Student: The target is 50S ribosomal protein L29 from a Micrarchaeota archaeon, possibly just one domain of it: MAVIKKNELKEMSAKAAQAKIADLEKAILELHGEGKREKVKPLRRTIAKLKTHIGQVMASTGEKPKV

The starting design is a 94-residue minibinder: SLLMRRLNRIIDRLARRAERRMRRSIKRGLKAGKSPKAIVKRANAMADAFITKLVKAMLKASGGDANAVYAALDSKAFAKHLDTIFKIIADIPN

Co-folded model of the target and the binder:
Amino acid sequence: MAVIKKNELKEMSAKAAQAKIADLEKAILELHGEGKREKVKPLRRTIAKLKTHIGQVMASTGEKPKV
Amino acid sequence: SLLMRRLNRIIDRLARRAERRMRRSIKRGLKAGKSPKAIVKRANAMADAFITKLVKAMLKASGGDANAVYAALDSKAFAKHLDTIFKIIADIPN
């Protein structure tokens, strides 16, 4: 499971962040099916940070985020 | 700070609402005889919707201060709510 570093997050495009969110959402469903619940919390936190980044980028460009 | 206190209150309010809605949805799905897999999928969709709504509310409340939002997302209060949401889903009968 990938944890995104703060500096790496800041350099991501909104599109790259949206794709990563989709990957993490799929991983969460797989982890639930495998009973590995302790690994889900960091993925949900990472998704929240990615959505925050998308919101920040879209506000600075004047575009509304779709995610 | 006053901003961090406000963001923590938003976390508590939205998370508790999401937890209540999620428990209700799971109870209804079990009573309706839905598969455990379908119930888990819907509960995860509700958790995702909560995350989206929470981030939107915190960015609005902070005036777009993403660093304040990141700090709130690293808080013990948020971590505890994530644990609660995860446990609600993990406890779905198999």

Where do they meet?

Tutor: The binder's second, third and fourth helices lie against a helical face of the target. It is rich in positive side chains, including R37, K41, R44, R45, K49 and K51, with nonpolar patches at L9, L29 and A48. All structures and binding effects here are computed estimates, and none has been tested experimentally.

Student: Is the binder substitution T52Y positive, negative or null for predicted affinity?

Tutor: Strongly negative, by prediction. In helix 2, T52 hydrogen-bonds to the target's K51. With tyrosine, the complex cannot be modelled reliably, so a lack of room for the ring is only a guess.

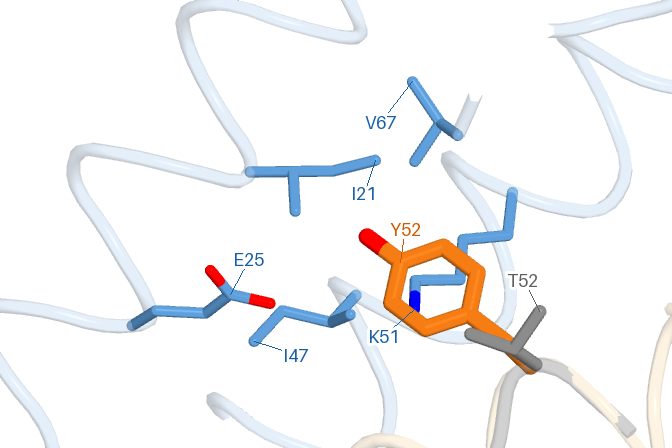
T52Y overlaid on the earlier pose near target I47 and K51, with the old side chain gray, the new one orange and target residues blue. In every panel, a dashed line is a polar contact in that particular model; only those that persist from model to model count as bonds in the text.

Student: Which is predicted to bind more strongly, Y70I or the best design so far?

Tutor: The best design so far is predicted to. Y70, in helix 3, rests against the target's L9, K49 and T52. Isoleucine keeps K49 and T52 but loses L9, suggesting that the ring's reach matters.

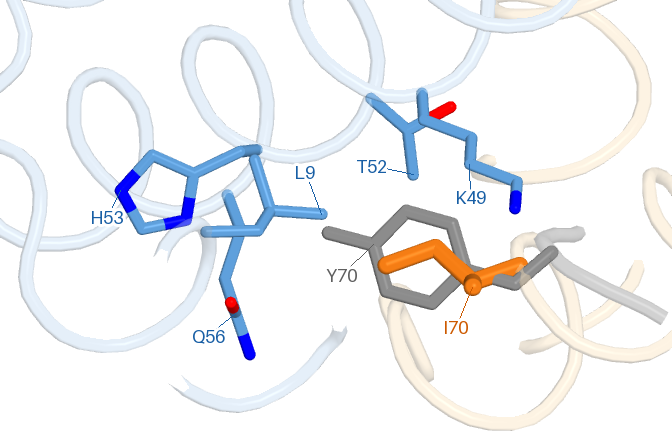
Y70I with target L9, K49, T52, H53 and Q56.

Student: Would you expect A79S to bind less well?

Tutor: No, I would expect better binding. The helix 4 alanine only grazes the target's K41 and R45, whereas serine hydrogen-bonds to K41. A small polar group plausibly suits these charged neighbors, even though binder N44 loses its hydrogen bond to target H32. We carry A79S forward.

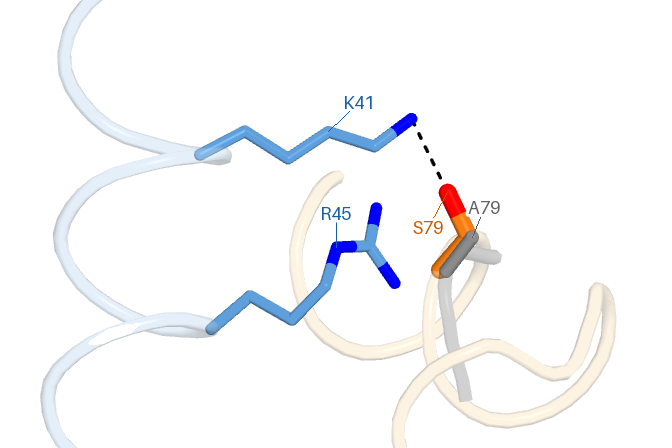
A79S with target K41 and R45.

Student: Which way does N44Y shift predicted affinity?

Tutor: Downward, the prediction says. N44, in helix 2, touches the target's L29 and hydrogen-bonds to its R44. Tyrosine instead lies against I28 and H32, hydrogen-bonding to the latter. Binder V40 gains contact with H32, but binder F86 loses target H32 and G35, and binder D83 loses its salt bridge to target R37. Those losses may outweigh the gains, and we keep asparagine.

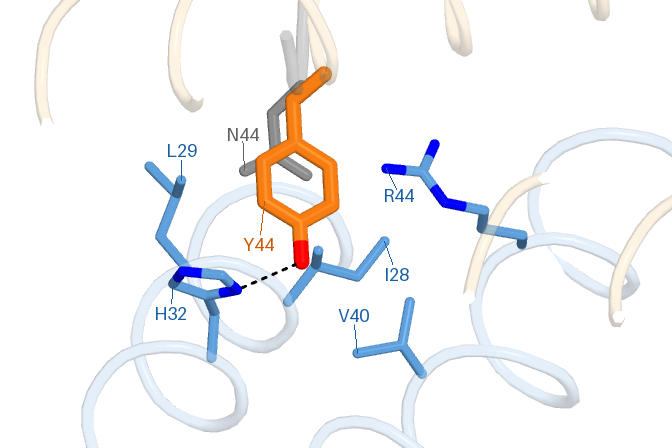
N44Y with target I28, L29, H32, V40 and R44.

Student: How do you rate D83L?

Tutor: Very negative for predicted affinity. From helix 4, D83 forms salt bridges with the target's R37 and K41. Leucine, being uncharged, merely brushes K41. The binder also shifts, losing contacts that include the hydrogen bond from its S79 to K41.

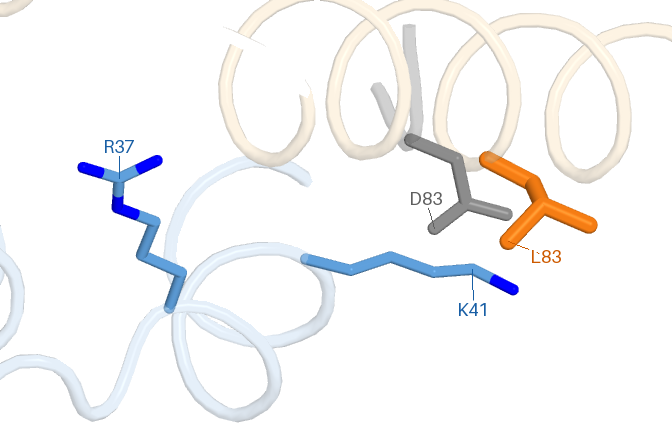
D83L with target R37 and K41.

Student: How does D83R rank against the best design so far?

Tutor: Far below it in predicted binding. No dependable arrangement emerges for this mutant. Arginine would put positive charge where aspartate pairs with the target's R37 and K41. Taken with leucine, this suggests that the negative charge is valuable.

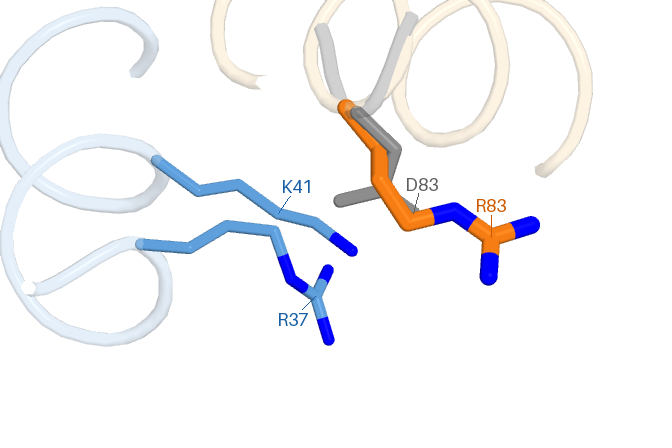
D83R overlaid on the earlier pose, with target R37 and K41.

Student: Is weaker binding expected from F78L?

Tutor: Yes, much weaker binding is predicted. F78, in helix 4, only skims the target's R45 and A48, yet with leucine the binder's placement becomes uncertain. Such light contacts don't explain the result; perhaps the ring supports the binder's own fold.

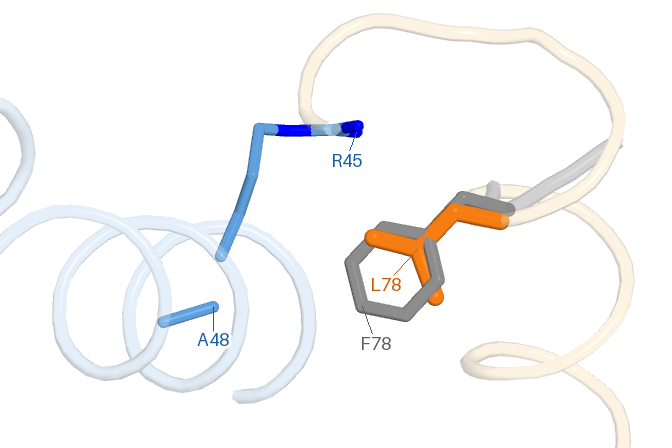
F78L overlaid on the earlier pose, with target R45 and A48.

Student: In which direction does Y70L move computed affinity?

Tutor: It is predicted to drop steeply. There is no trustworthy model of this complex from which to read new contacts. Like isoleucine, leucine is shorter than tyrosine and may fail to span the target's L9, K49 and T52, though that doesn't explain why it fares worse still.

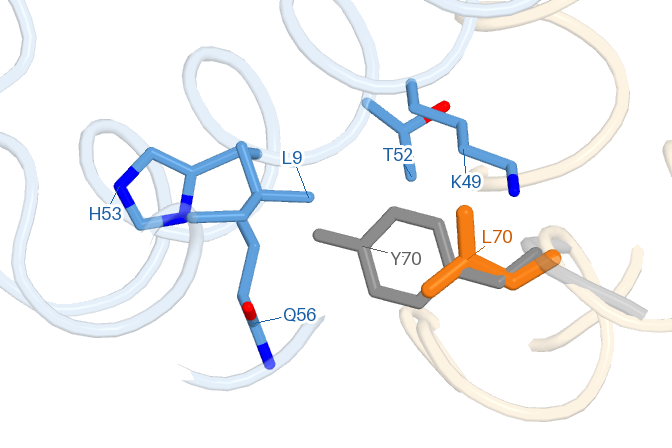
Y70L overlaid on the earlier pose, with target L9, K49, T52, H53 and Q56.

Student: What is your rating for V55L?

Tutor: Strongly negative for predicted affinity. V55, in helix 2, nestles among the target's A48, K51 and T52, and the leucine mutant finds no convincing fit. Both side chains are hydrophobic, so I suspect size or shape is the difficulty.

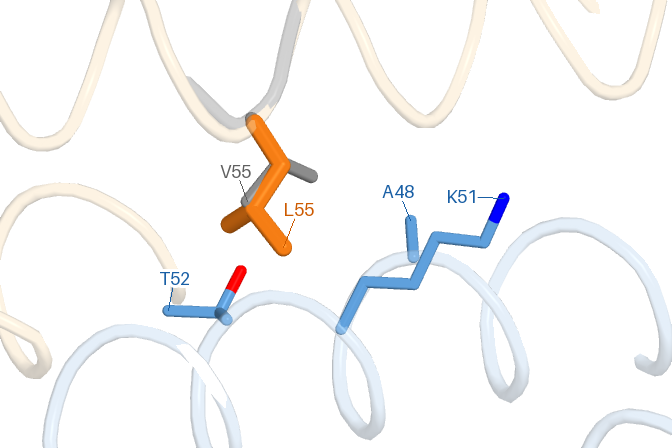
V55L overlaid on the earlier pose, with target A48, K51 and T52.

Student: Take A47L, L73V and D74N together. Which is expected to bind more strongly, that mutant or the best design so far?

Tutor: The best design so far, by a wide predicted margin. A47, in helix 2, just reaches the target's R44. In helix 3, L73 lies against target A48 and K49 and makes a backbone hydrogen bond to R45, while D74 forms a salt bridge with K49. Asparagine removes that charge, but with simultaneous changes and no reliable model of the complex, no single substitution can be blamed.

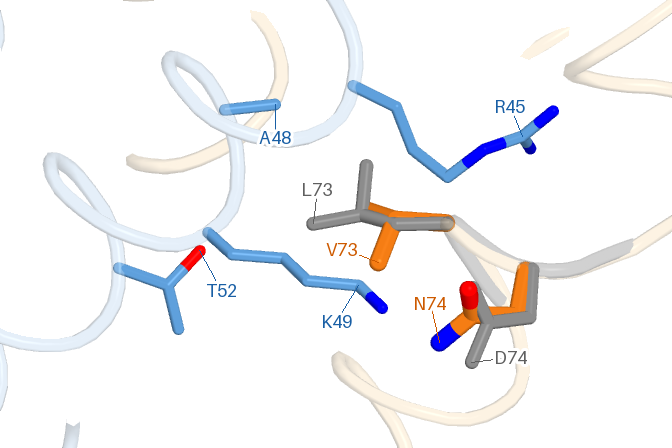
L73V and D74N overlaid on the earlier pose, with target R45, A48, K49 and T52.

Student: Would you expect I51D to weaken binding?

Tutor: No, stronger binding is expected. The helix 2 isoleucine sits against the target's A48, while aspartate only lightly touches the target's R44, I47 and K51. An acid may suit these positive surroundings even without a firm pairing. Binder N44 also regains its hydrogen bond to target H32, though binder S79 loses its bond to target K41. I51D joins A79S in the best design so far.

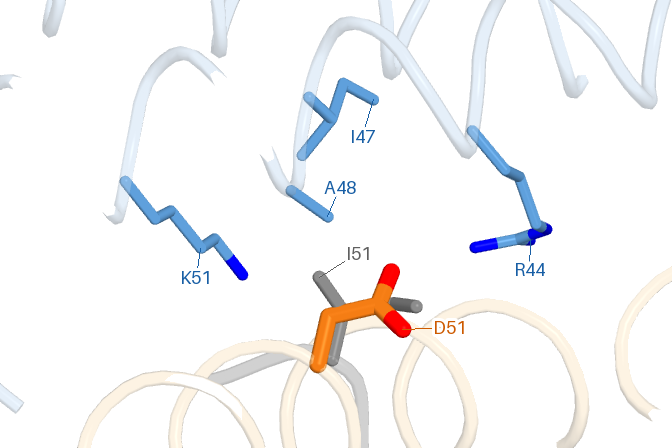
I51D with target R44, I47, A48 and K51.

Student: Which way do N44R, D48S and L73A together push predicted affinity?

Tutor: Neither way; it is expected to stay about the same. Arginine at binder position 44 keeps target L29 and trades hydrogen bonds to target H32 and R44 for a salt bridge and backbone hydrogen bond with E25. Serine at 48, also in helix 2, removes a like charge near E25 but reduces a salt bridge with target K51 to hydrogen bonding. Alanine at 73 keeps target K49 and loses A48 and R45. Gains and losses may cancel, and none of these substitutions is kept.

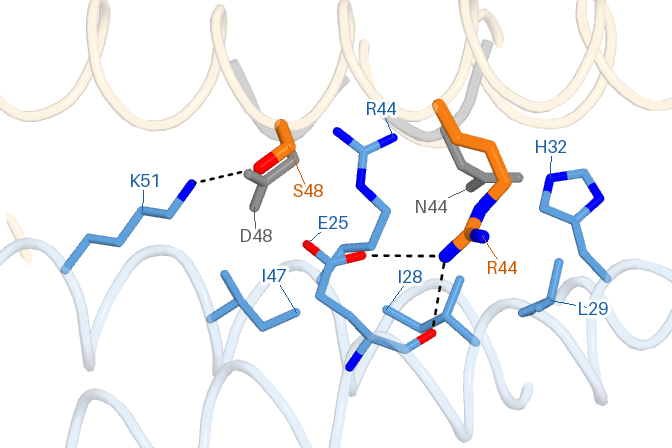
N44R and D48S with target E25, L29, H32, R44 and K51.

Student: Is E19Q positive, negative or null?

Tutor: Null for predicted affinity. In helix 1, neither glutamate nor glutamine has lasting contact with the target, so the lost charge presumably matters little. E19 stays.

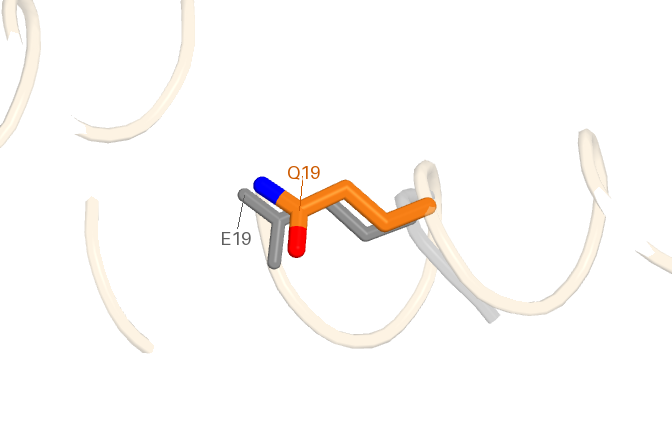
E19Q, with no target residue near enough to be drawn.

Student: How does K56R rank against the best design so far?

Tutor: They look equivalent in predicted binding. At this helix 2 position, lysine and arginine both just graze the target's V67 and carry the same charge. We don't adopt it.

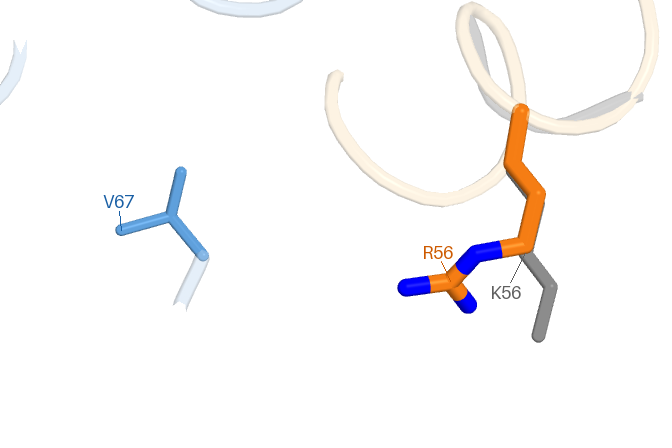
K56R with target V67.

Student: Is weaker binding predicted with D51I, K56P and S79A combined?

Tutor: Yes, far weaker binding is expected. Isoleucine at 51 rests on the target's A48 and K51 but removes the acid. Alanine at 79 gives up the hydrogen bond that serine now makes to target R45. Proline at 56 has no stable target contact and may distort helix 2. Binder D48, F78 and D83 lose contacts too. Undoing earlier gains probably contributes, but the proline's share can't be separated.

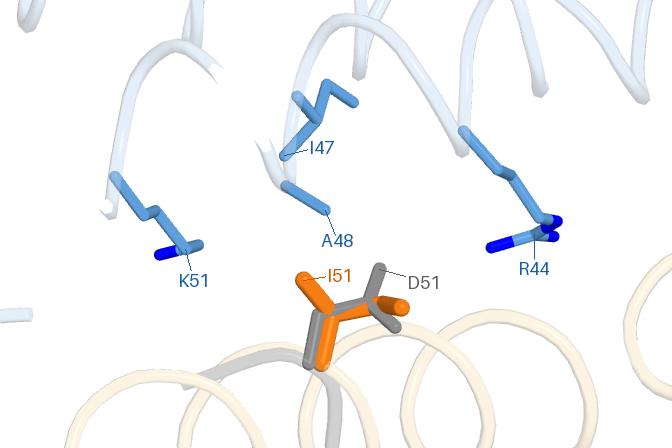
D51I with target R44, I47, A48 and K51.

Student: Which way does computed affinity go with N44Y, K56Q and F86V?

Tutor: Upward; it is predicted to rise. Tyrosine gives up asparagine's hydrogen bond to the target's R44, keeps one to H32, and spreads across target I28, L29, H32 and V40. Glutamine at 56 makes no regular target contact. In helix 4, valine keeps phenylalanine's contacts with target R37 and V40 but lets go of H32 and K36.

N44Y alone fared worse with F86 present, so the smaller valine may leave the tyrosine room around H32. That is an inference, since K56Q and the earlier I51D also distinguish these mutants. The whole set is kept.

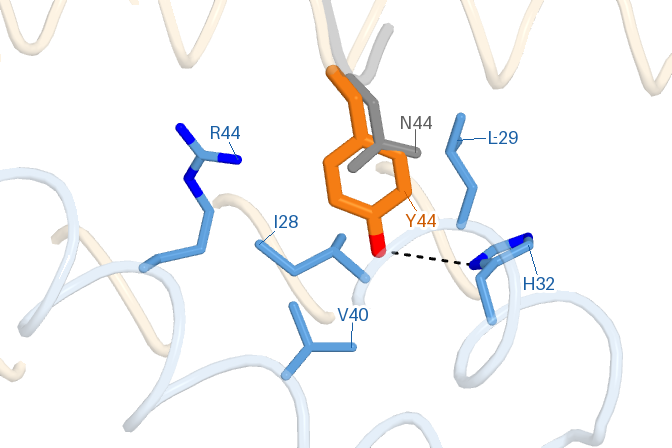
N44Y with target I28, L29, H32, V40 and R44.

Student: Which design is best overall?

Tutor: This last mutant, carrying N44Y, I51D, K56Q, A79S and F86V. It is predicted to bind far better than the start, with a confidently modelled interface. Its sequence is: SLLMRRLNRIIDRLARRAERRMRRSIKRGLKAGKSPKAIVKRAYAMADAFDTKLVQAMLKASGGDANAVYAALDSKAFSKHLDTIVKIIADIPN

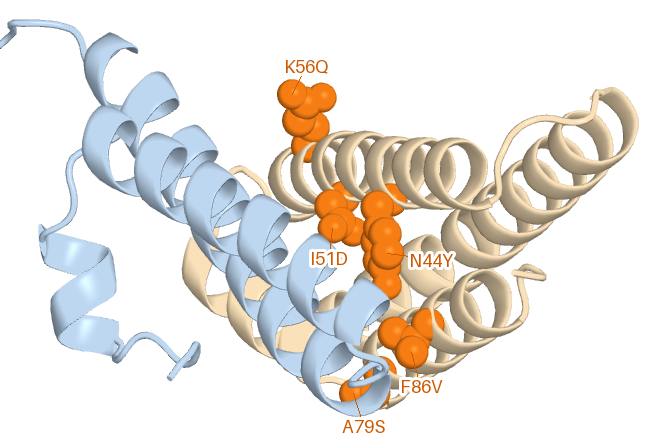
The final complex, with the target pale blue, the binder pale orange and side chains that differ from the start as orange spheres.

Student: So what does this target want from a binder?

Tutor: The predictions favor acidic and small polar side chains facing its positive residues. In the final model, binder D83 pairs with target K41, D51 with R44, D74 with K49 and D48 with K51, while binder S79 hydrogen-bonds to target R45. The evidence is clearest at 83, 51 and 79, which were each changed alone.

They also favor closely fitted packing: binder Y70 reaching target L9, the compact V55 against target A48, and F78 beside target R45 and A48. Binder T52 supplies a small polar partner for target K51. Binder Y44 suits the patch around target L29 and H32, but is favored only in the combination that includes V86.

Avoid leucine or arginine at binder position 83, larger side chains at 52 and 55, and aliphatic replacements for the rings at 70 and 78. Conservative changes at 19 and 56 appear to offer little, and proline within helix 2 is best treated as a risk.